The starting design was a nanobody of 118 residues, modelled with its CDR2 loop lying along a strand and an adjacent helix of an anti-sigma factor antagonist from Planctomycetota. Every structure and binding effect described here was predicted by computation, and none was measured. Residues are numbered sequentially along each chain.

The target, possibly one domain of a larger protein: MGPGASTALVEAVGDIDMQRSADFQRGLMEVLDRRPRQIVVDLSGVAYMDSSGVASLVKLLARVRREKIGLRLAGLTSRVRSVFEITRLDSVFDIFGSAQEALQP

The starting nanobody: EVQLQESGGGLVQAGGSLRLSCAASGSISGYNSLGWYRQAPGKQREVVAVILQGLILFYVDSVKGRFTISRDNAKNTVYLQMNSLKPEDTAVYYCNVSPDLSGEDGEWGKGTLVTVSS

This is the structural model for those sequences.
């Protein structure tokens, strides 16, 4: 491991529902296994997310907090943002309007 | 056992664009990691961009915002669109399908050379 990427950019594509949430979680964990200092998760390609998708993000949050990795979410679509607001997760995550904003220091 | 063939490499001026293609001899939808790695002269092979678990597009820091990975499952093909190319992007680019981001237990293409001149 050399001096390398300190921020991992991940773009999620497609809906994150019960059928896909385990794969979503597994892919995120593979990225974290590369030991970034921060991960940016771009959700602009996600039109829909159910409770299983939300649970995957909560598990991600728990791991990044435990390992002291930065986590930023970006590009929440209107339906996904509504889910975050109803569940009050919008106050728990660092959320940005776009991946470009989230990649700034 | 899938066979991979890269195309689209070549010589390009800095700031230019290239599109790499990787045609697979069979279905690639069953692999957990599909994507592109590169090896510059005197360097170790590194991940460039991969599709993980069919859901996640991961990019190495140096190419984020400039490169885009995609695939066409009907054609068993993975693409890498490379924009705003820099001399440091000069490398042999390899296609890989594998169980994980390491690429070590996967199938590799023969590689295609990309040279970016200043």
């Amino acid at each position: 491991m050399g001096p390398g990427a300190s921020t991992a950019l991940v773009e999620a594509v497609g809906d994150i529902d019960m059928q896909r949430s385990a794969d979503f979680q597994r892919g995120l964990m593979e990225v974290l296994d590369r030991r970034p200092r921060q991960i940016v998760v771009d959700l602009s390609g996600v039109a829909y997310m159910d409770s299983s998708g939300v649970a995957s993000l909560v598990k991600l949050l728990a791991r990044v907090r435990r390992e002291k990795i930065g986590l930023r979410l970006a590009g929440l679509t209107s339906r996904v943002r509504s889910v975050f607001e109803i569940t009050r997760l919008d106050s728990v995550f660092d959320i940005f309007g776009s991946a470009q904003e989230a990649l700034q220091p | 056992e899938v066979q991979l063939q890269e195309s689209g490499g070549g010589l390009v001026q800095a700031g230019g664009s290239l599109r790499l293609s990787c045609a697979a001899s069979g279905s690639i939808s069953g692999y957990n990691s599909l994507g592109w790695y590169r090896q510059a002269p005197g360097k170790q092979r590194e991940v460039v961009a991969v599709i993980l678990q069919g859901l996640i597009l991961f990019y190495v820091d140096s190419v984020k915002g400039r490169f885009t990975i995609s695939r066409d499952n009907a054609k068993n093909t993975v693409y890498l669109q490379m924009n705003s190319l820099k001399p440091e992007d000069t490398a042999v680019y390899y296609c890989n399908v594998s169980p994980d981001l390491s690429g070590e237990d996967g199938e590799w293409g023969k590689g295609t050379l990309v040279t970016v001149s200043s």

The backbones of binder Leu55 and Leu57 were hydrogen-bonded to those of target Val13 and Glu11. Binder Ile56 lay between strand and helix, among target Val10, Phe24, Gly27 and Leu28, and binder Phe58 met target Ala8, Val31 and Arg34. Gln53 of CDR2 and Leu101 of CDR3 also reached the helix, while framework Asp61 and Lys64 touched target Ala5, Leu9 and Leu103. Each variant was compared with the parent sequence, the best design up to that point. All substitutions were in the binder.

With tyrosine in place of Leu55, predicted affinity decreased sharply. The leucine had rested against target Arg20, Asp23 and Phe24 while its backbone paired with Val13. The variant could not be placed reliably, so its contacts are unknown, but a rigid aromatic ring may have been too bulky to let the two backbones meet.

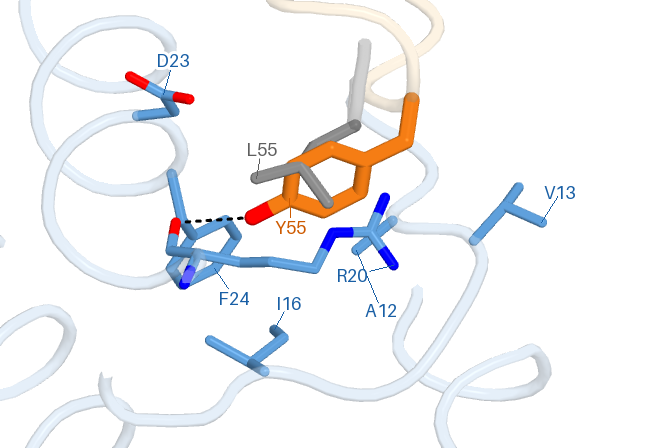
Tyrosine in place of Leu55 near target Val13, Arg20, Asp23 and Phe24, with the old side chain gray, the new one orange and target residues blue. Dashes in these pictures mark polar contacts in a single prediction; a bond that most other predictions lack is treated as absent in the text.

Glutamate in place of Leu55, combined with isoleucine in place of Tyr59, had a strongly negative predicted effect, and no dependable binding mode emerged. A carboxylate at 55 could have been uncomfortable beside target Asp23 and Phe24. Tyr59 had only grazed target Leu9 and Glu11, but the pair did not separate the two effects.

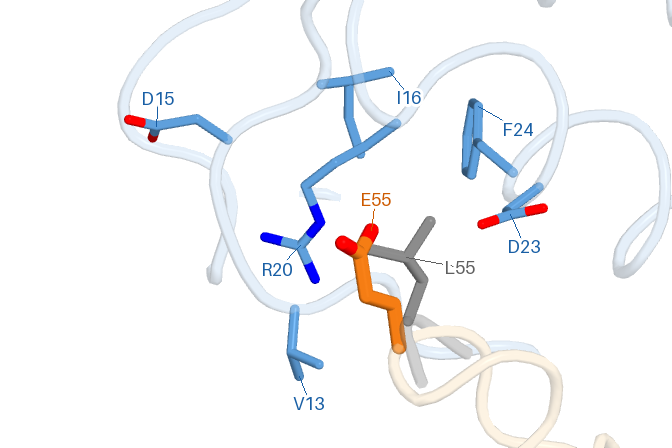
Glutamate in place of Leu55, overlaid on the parent's pose, with target Arg20, Asp23 and Phe24.

Tyrosine in place of Ile56 brought a large decrease in predicted affinity. The isoleucine had occupied the hydrophobic pocket formed by target Val10, Phe24, Gly27 and Leu28. The variant's position was uncertain; plausibly the pocket could accommodate neither the long ring nor its hydroxyl.

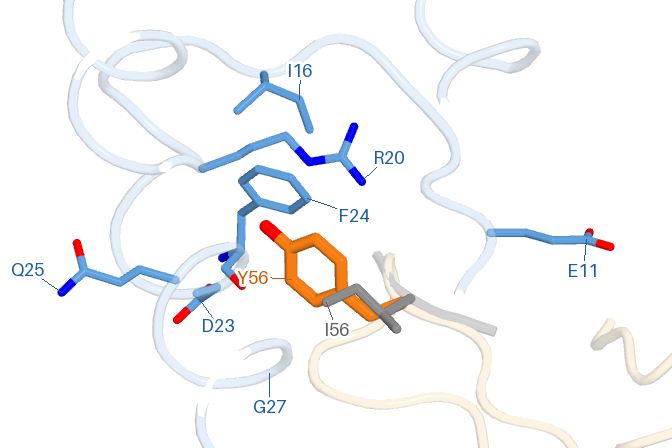
Tyrosine in place of Ile56, overlaid on the parent's pose, with target Phe24 and Gly27.

The next variant carried isoleucine in place of Phe58 and arginine in place of Leu101, and its predicted affinity fell steeply. Both original residues had touched target Arg34, and the backbone of Leu101 had hydrogen-bonded to Glu30. Repulsion between the two arginines, or a poor fit of isoleucine at 58, might explain the loss, though no trustworthy complex was available to decide.

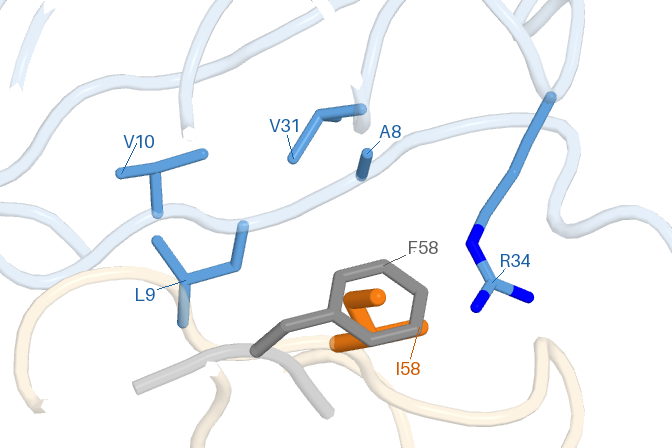
Isoleucine in place of Phe58, with target Ala8, Val31 and Arg34.

For valine in place of Leu101 alone, the predicted effect was strongly negative, and the docking became doubtful. Valine is shorter than leucine and branches next to the backbone. It may have fallen short of target Arg34 or disturbed the loop shape that allowed the hydrogen bond to Glu30.

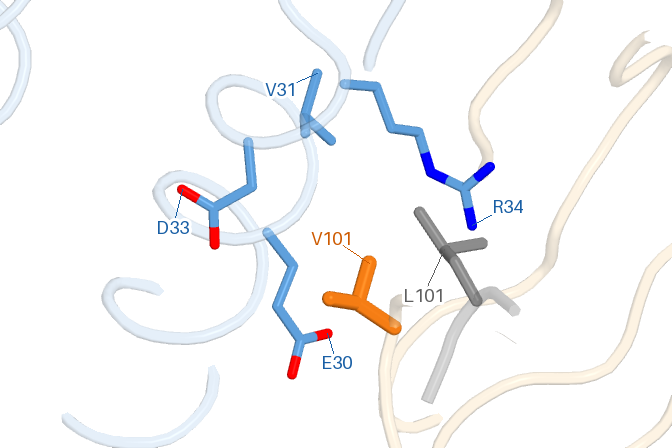
Valine in place of Leu101, with target Glu30, Val31 and Arg34.

Predicted affinity decreased with glutamine in place of Leu57 and histidine in place of Asp100. Leu57 had covered target Glu11 and Val13, whereas Asp100 had only brushed Glu30. A polar amide would be a poorer cover for the valine, but the complex was too uncertain to confirm this, and either substitution could have been responsible.

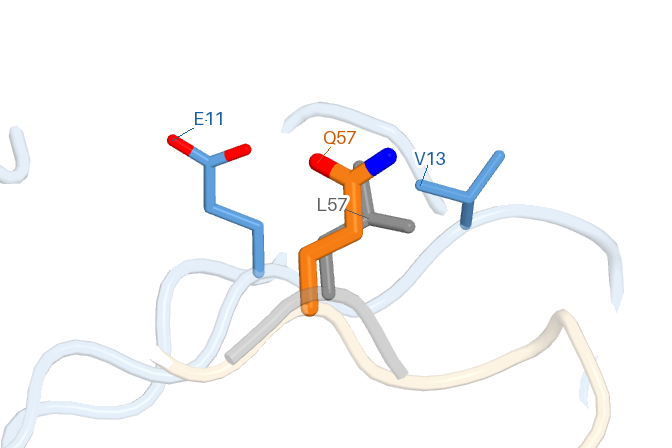
Glutamine in place of Leu57, with target Glu11 and Val13.

Proline in place of Ile56, together with tyrosine in place of Phe58, greatly decreased predicted affinity and left no credible placement. Proline lacks an amide hydrogen and constrains the backbone, so it could have distorted the segment paired with the target strand. The tyrosine also added a hydroxyl to a ring that had lain by target Ala8 and Val31.

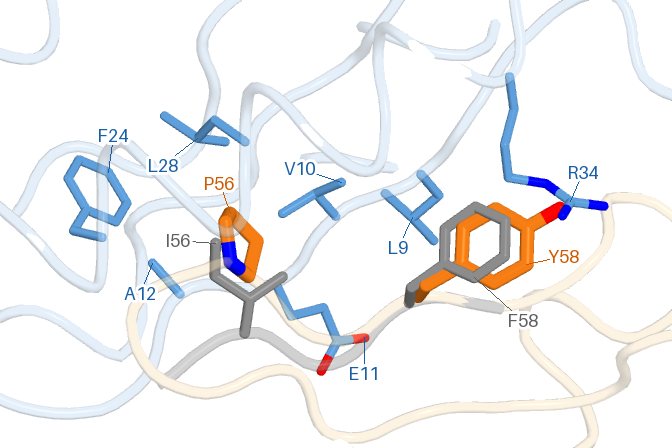
Proline in place of Ile56 and tyrosine in place of Phe58, overlaid on the parent's pose, with target Val10, Phe24, Leu28 and Arg34.

With histidine in place of Ile56 and leucine in place of Phe58, the predicted effect was negative. The model did not settle on a binding mode. Histidine offered a polar ring to the nonpolar pocket by target Val10 and Phe24, while leucine presented less surface toward Val31 and Arg34; this variant alone could not apportion the loss.

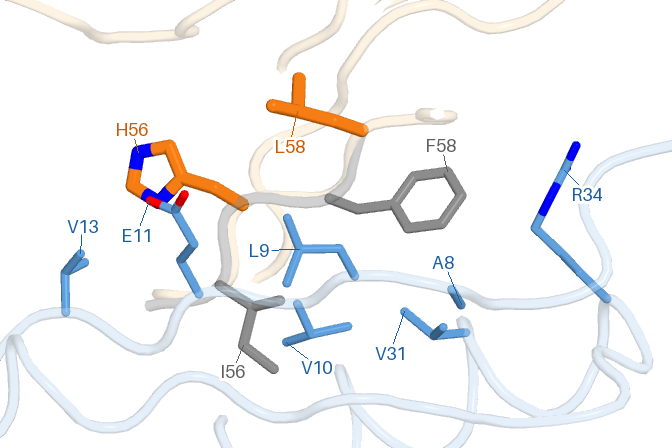
Histidine in place of Ile56 and leucine in place of Phe58, overlaid on the parent's pose, with target Ala8, Val10, Val31 and Arg34.

Isoleucine in place of Tyr59, now on its own, decreased predicted affinity greatly and gave no reliable complex. The tyrosine's faint contacts with target Leu9 and Glu11 do not explain so large an effect. This substitution could have accounted for the earlier loss alongside glutamate at 55, leaving the glutamate's own effect unknown.

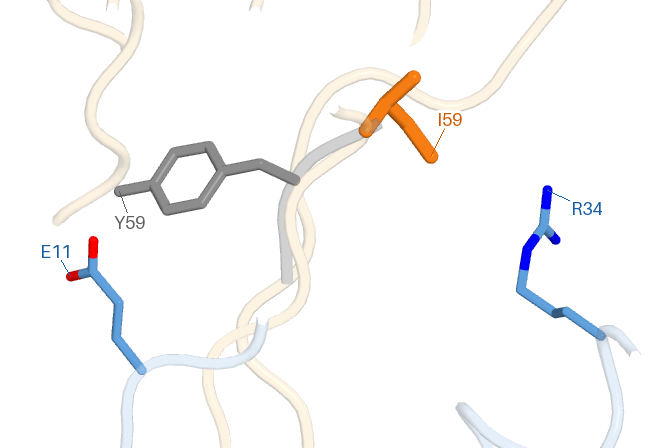
Isoleucine in place of Tyr59, overlaid on the parent's pose, with target Glu11 and Arg34.

Leucine in place of Phe58, by itself, produced a large increase in predicted affinity. It kept the contacts with target Ala8 and Val31 and gave up the one with Arg34, while binder Asp61 gained contact and a backbone hydrogen bond with target Thr7. The smaller side chain apparently let the chains close together farther along the strand. The result also implicated histidine at 56 in the earlier paired loss. This variant became the parent sequence.

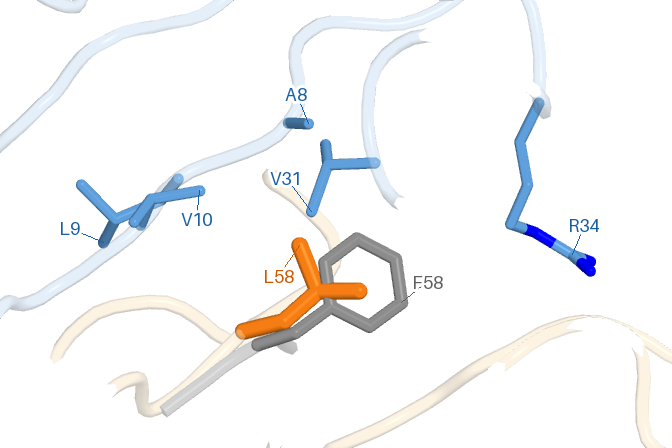
Leucine in place of Phe58, with target Ala8, Val31 and Arg34.

Lysine in place of Gln53 and serine in place of Gly54 left predicted affinity essentially unchanged. The glutamine's hydrogen bond to target Glu30 became a salt bridge, but the lysine's charge also lay near target Arg26, so attraction and repulsion may have cancelled. Position 54 merely traded a glancing contact with target Arg20 for one with Val13. Neither substitution was kept.

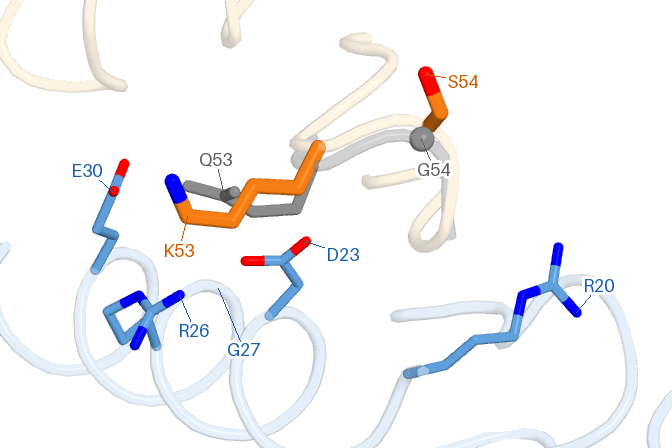
Lysine in place of Gln53 and serine in place of Gly54, with target Arg20, Arg26 and Glu30.

Glutamate in place of Leu58 had a strongly negative predicted effect, with no well-defined complex. The leucine had sat against target Ala8 and Val31, which cannot compensate a carboxylate for the water it sheds. Nearby Arg34 was evidently not enough to make a negative charge worthwhile.

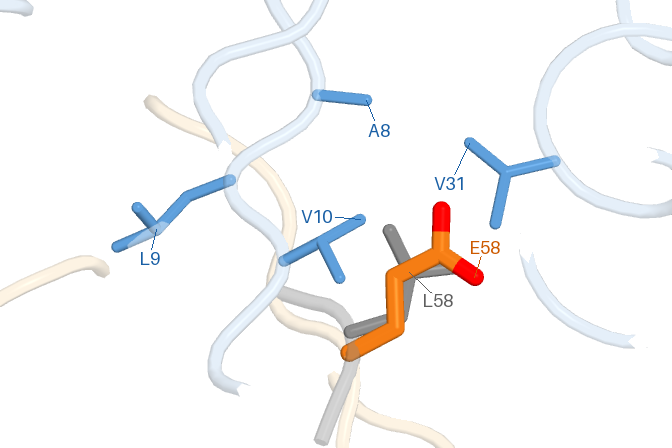
Glutamate in place of Leu58, overlaid on the parent's pose, with target Ala8, Val10 and Val31.

The predicted effect of lysine in place of Gln53 alone was neutral. It again formed a salt bridge with target Glu30 while approaching the like charge of Arg26. It touched Gly27 instead of Asp23, and the backbone bond between binder Asp61 and target Thr7 was lost. The salt bridge seemed to bring no net benefit on this mixed-charge surface, and glutamine stayed.

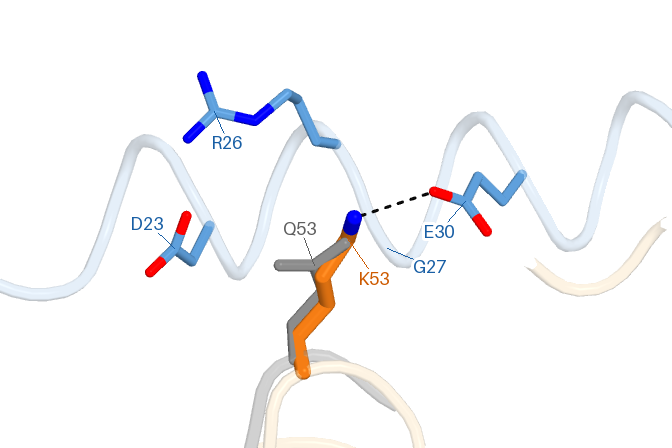
Lysine in place of Gln53, with target Asp23, Arg26, Gly27 and Glu30.

Tyrosine in place of Ile56, tried in the parent containing Leu58, once more decreased predicted affinity sharply. The binder's placement was again unresolved. The smaller residue at 58 had apparently done nothing to make the pocket by target Val10 and Phe24 more receptive to this ring.

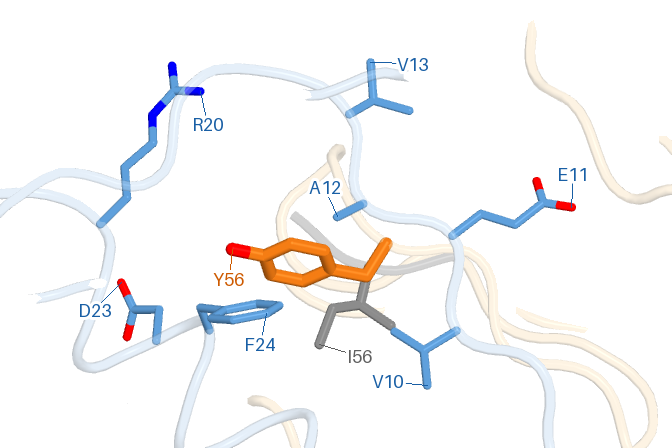
Tyrosine in place of Ile56, with target Val10, Ala12 and Phe24.

With glycine in place of Leu55 and leucine in place of Ile56, predicted affinity increased. Gly55 gave up side-chain contacts with target Arg20 and Phe24 but preserved the backbone bond to Val13. Leu56 kept all the isoleucine's neighbours and added target Ala12, and binder Val47 came into contact with target Met1. Removing bulk at 55, where tyrosine had fared badly, may have let the leucine settle into the pocket, although neither substitution was isolated. Both entered the parent sequence.

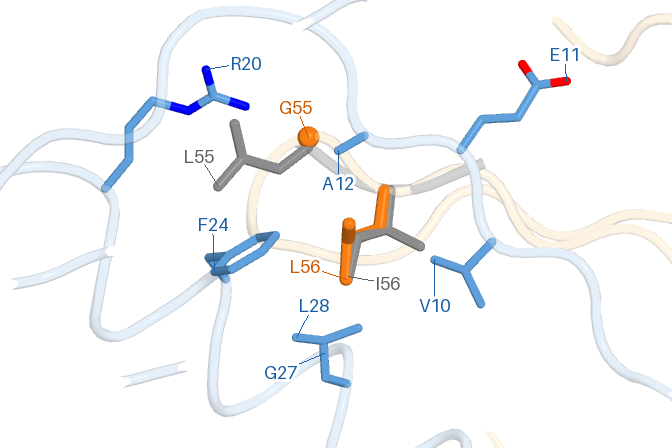
Glycine in place of Leu55 and leucine in place of Ile56, with target Val10, Ala12, Arg20, Phe24 and Leu28.

Phenylalanine in place of Leu57, with methionine in place of Leu101, had a positive predicted effect. Phe57 retained the backbone bond to target Glu11 and the contact with Val13. Met101 retained the backbone bond to Glu30 and the contact with Arg34, but lost the packing that leucine had made in this parent against Glu30 and Val31. Binder Asp100 now lay near the like charge of target Glu30, and the Met1 contact disappeared. These contacts do not explain the gain, which belonged to the pair. Both substitutions were kept.

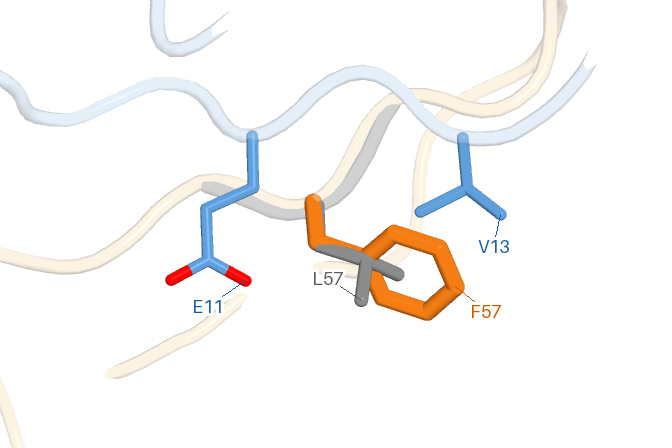
Phenylalanine in place of Leu57, with target Glu11 and Val13.

That variant was the best overall. It differed from the start by Gly55, Leu56, Phe57, Leu58 and Met101, its predicted affinity was much higher, and its interface was modelled with confidence.

The final sequence: EVQLQESGGGLVQAGGSLRLSCAASGSISGYNSLGWYRQAPGKQREVVAVILQGGLFLYVDSVKGRFTISRDNAKNTVYLQMNSLKPEDTAVYYCNVSPDMSGEDGEWGKGTLVTVSS

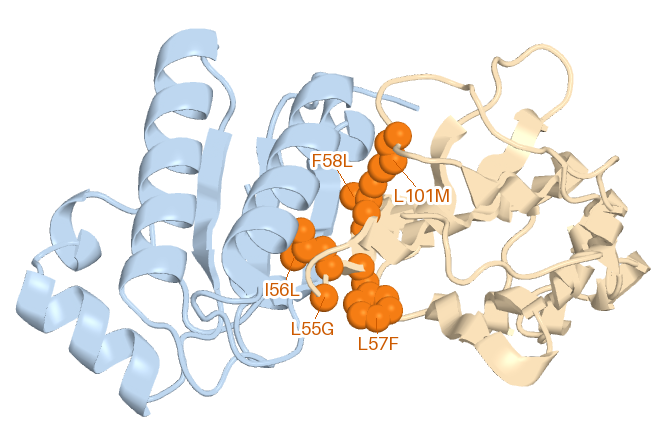
The whole final complex, with the target pale blue, the binder pale orange and side chains that differ from the start as orange spheres.

For this target, the predictions favored a binder that paired with the exposed strand, backbone to backbone: binder positions 55, 57, 59 and 61 with target Val13, Glu11, Leu9 and Thr7. Between these, they favored medium-sized aliphatic side chains facing the groove between strand and helix. Leucine at 56 lay among target Val10, Ala12, Phe24, Gly27 and Leu28, and leucine at 58 against Ala8 and Val31, the latter being the clearest single gain. Position 55 needed no side chain when 56 was leucine, and 57 accepted leucine or phenylalanine over target Val13. Tyrosine was worth retaining at 59, as was leucine or methionine at 101 beside target Arg34, while glutamine and lysine served about equally at 53.

The predictions disfavored tyrosine at 55 or 56, glutamate at 58, isoleucine at 59 and valine at 101. Histidine and proline at 56 were also suspect, though seen only in pairs. Overall, they favored close nonpolar fit and intact backbone pairing over extra bulk in the groove or added charge.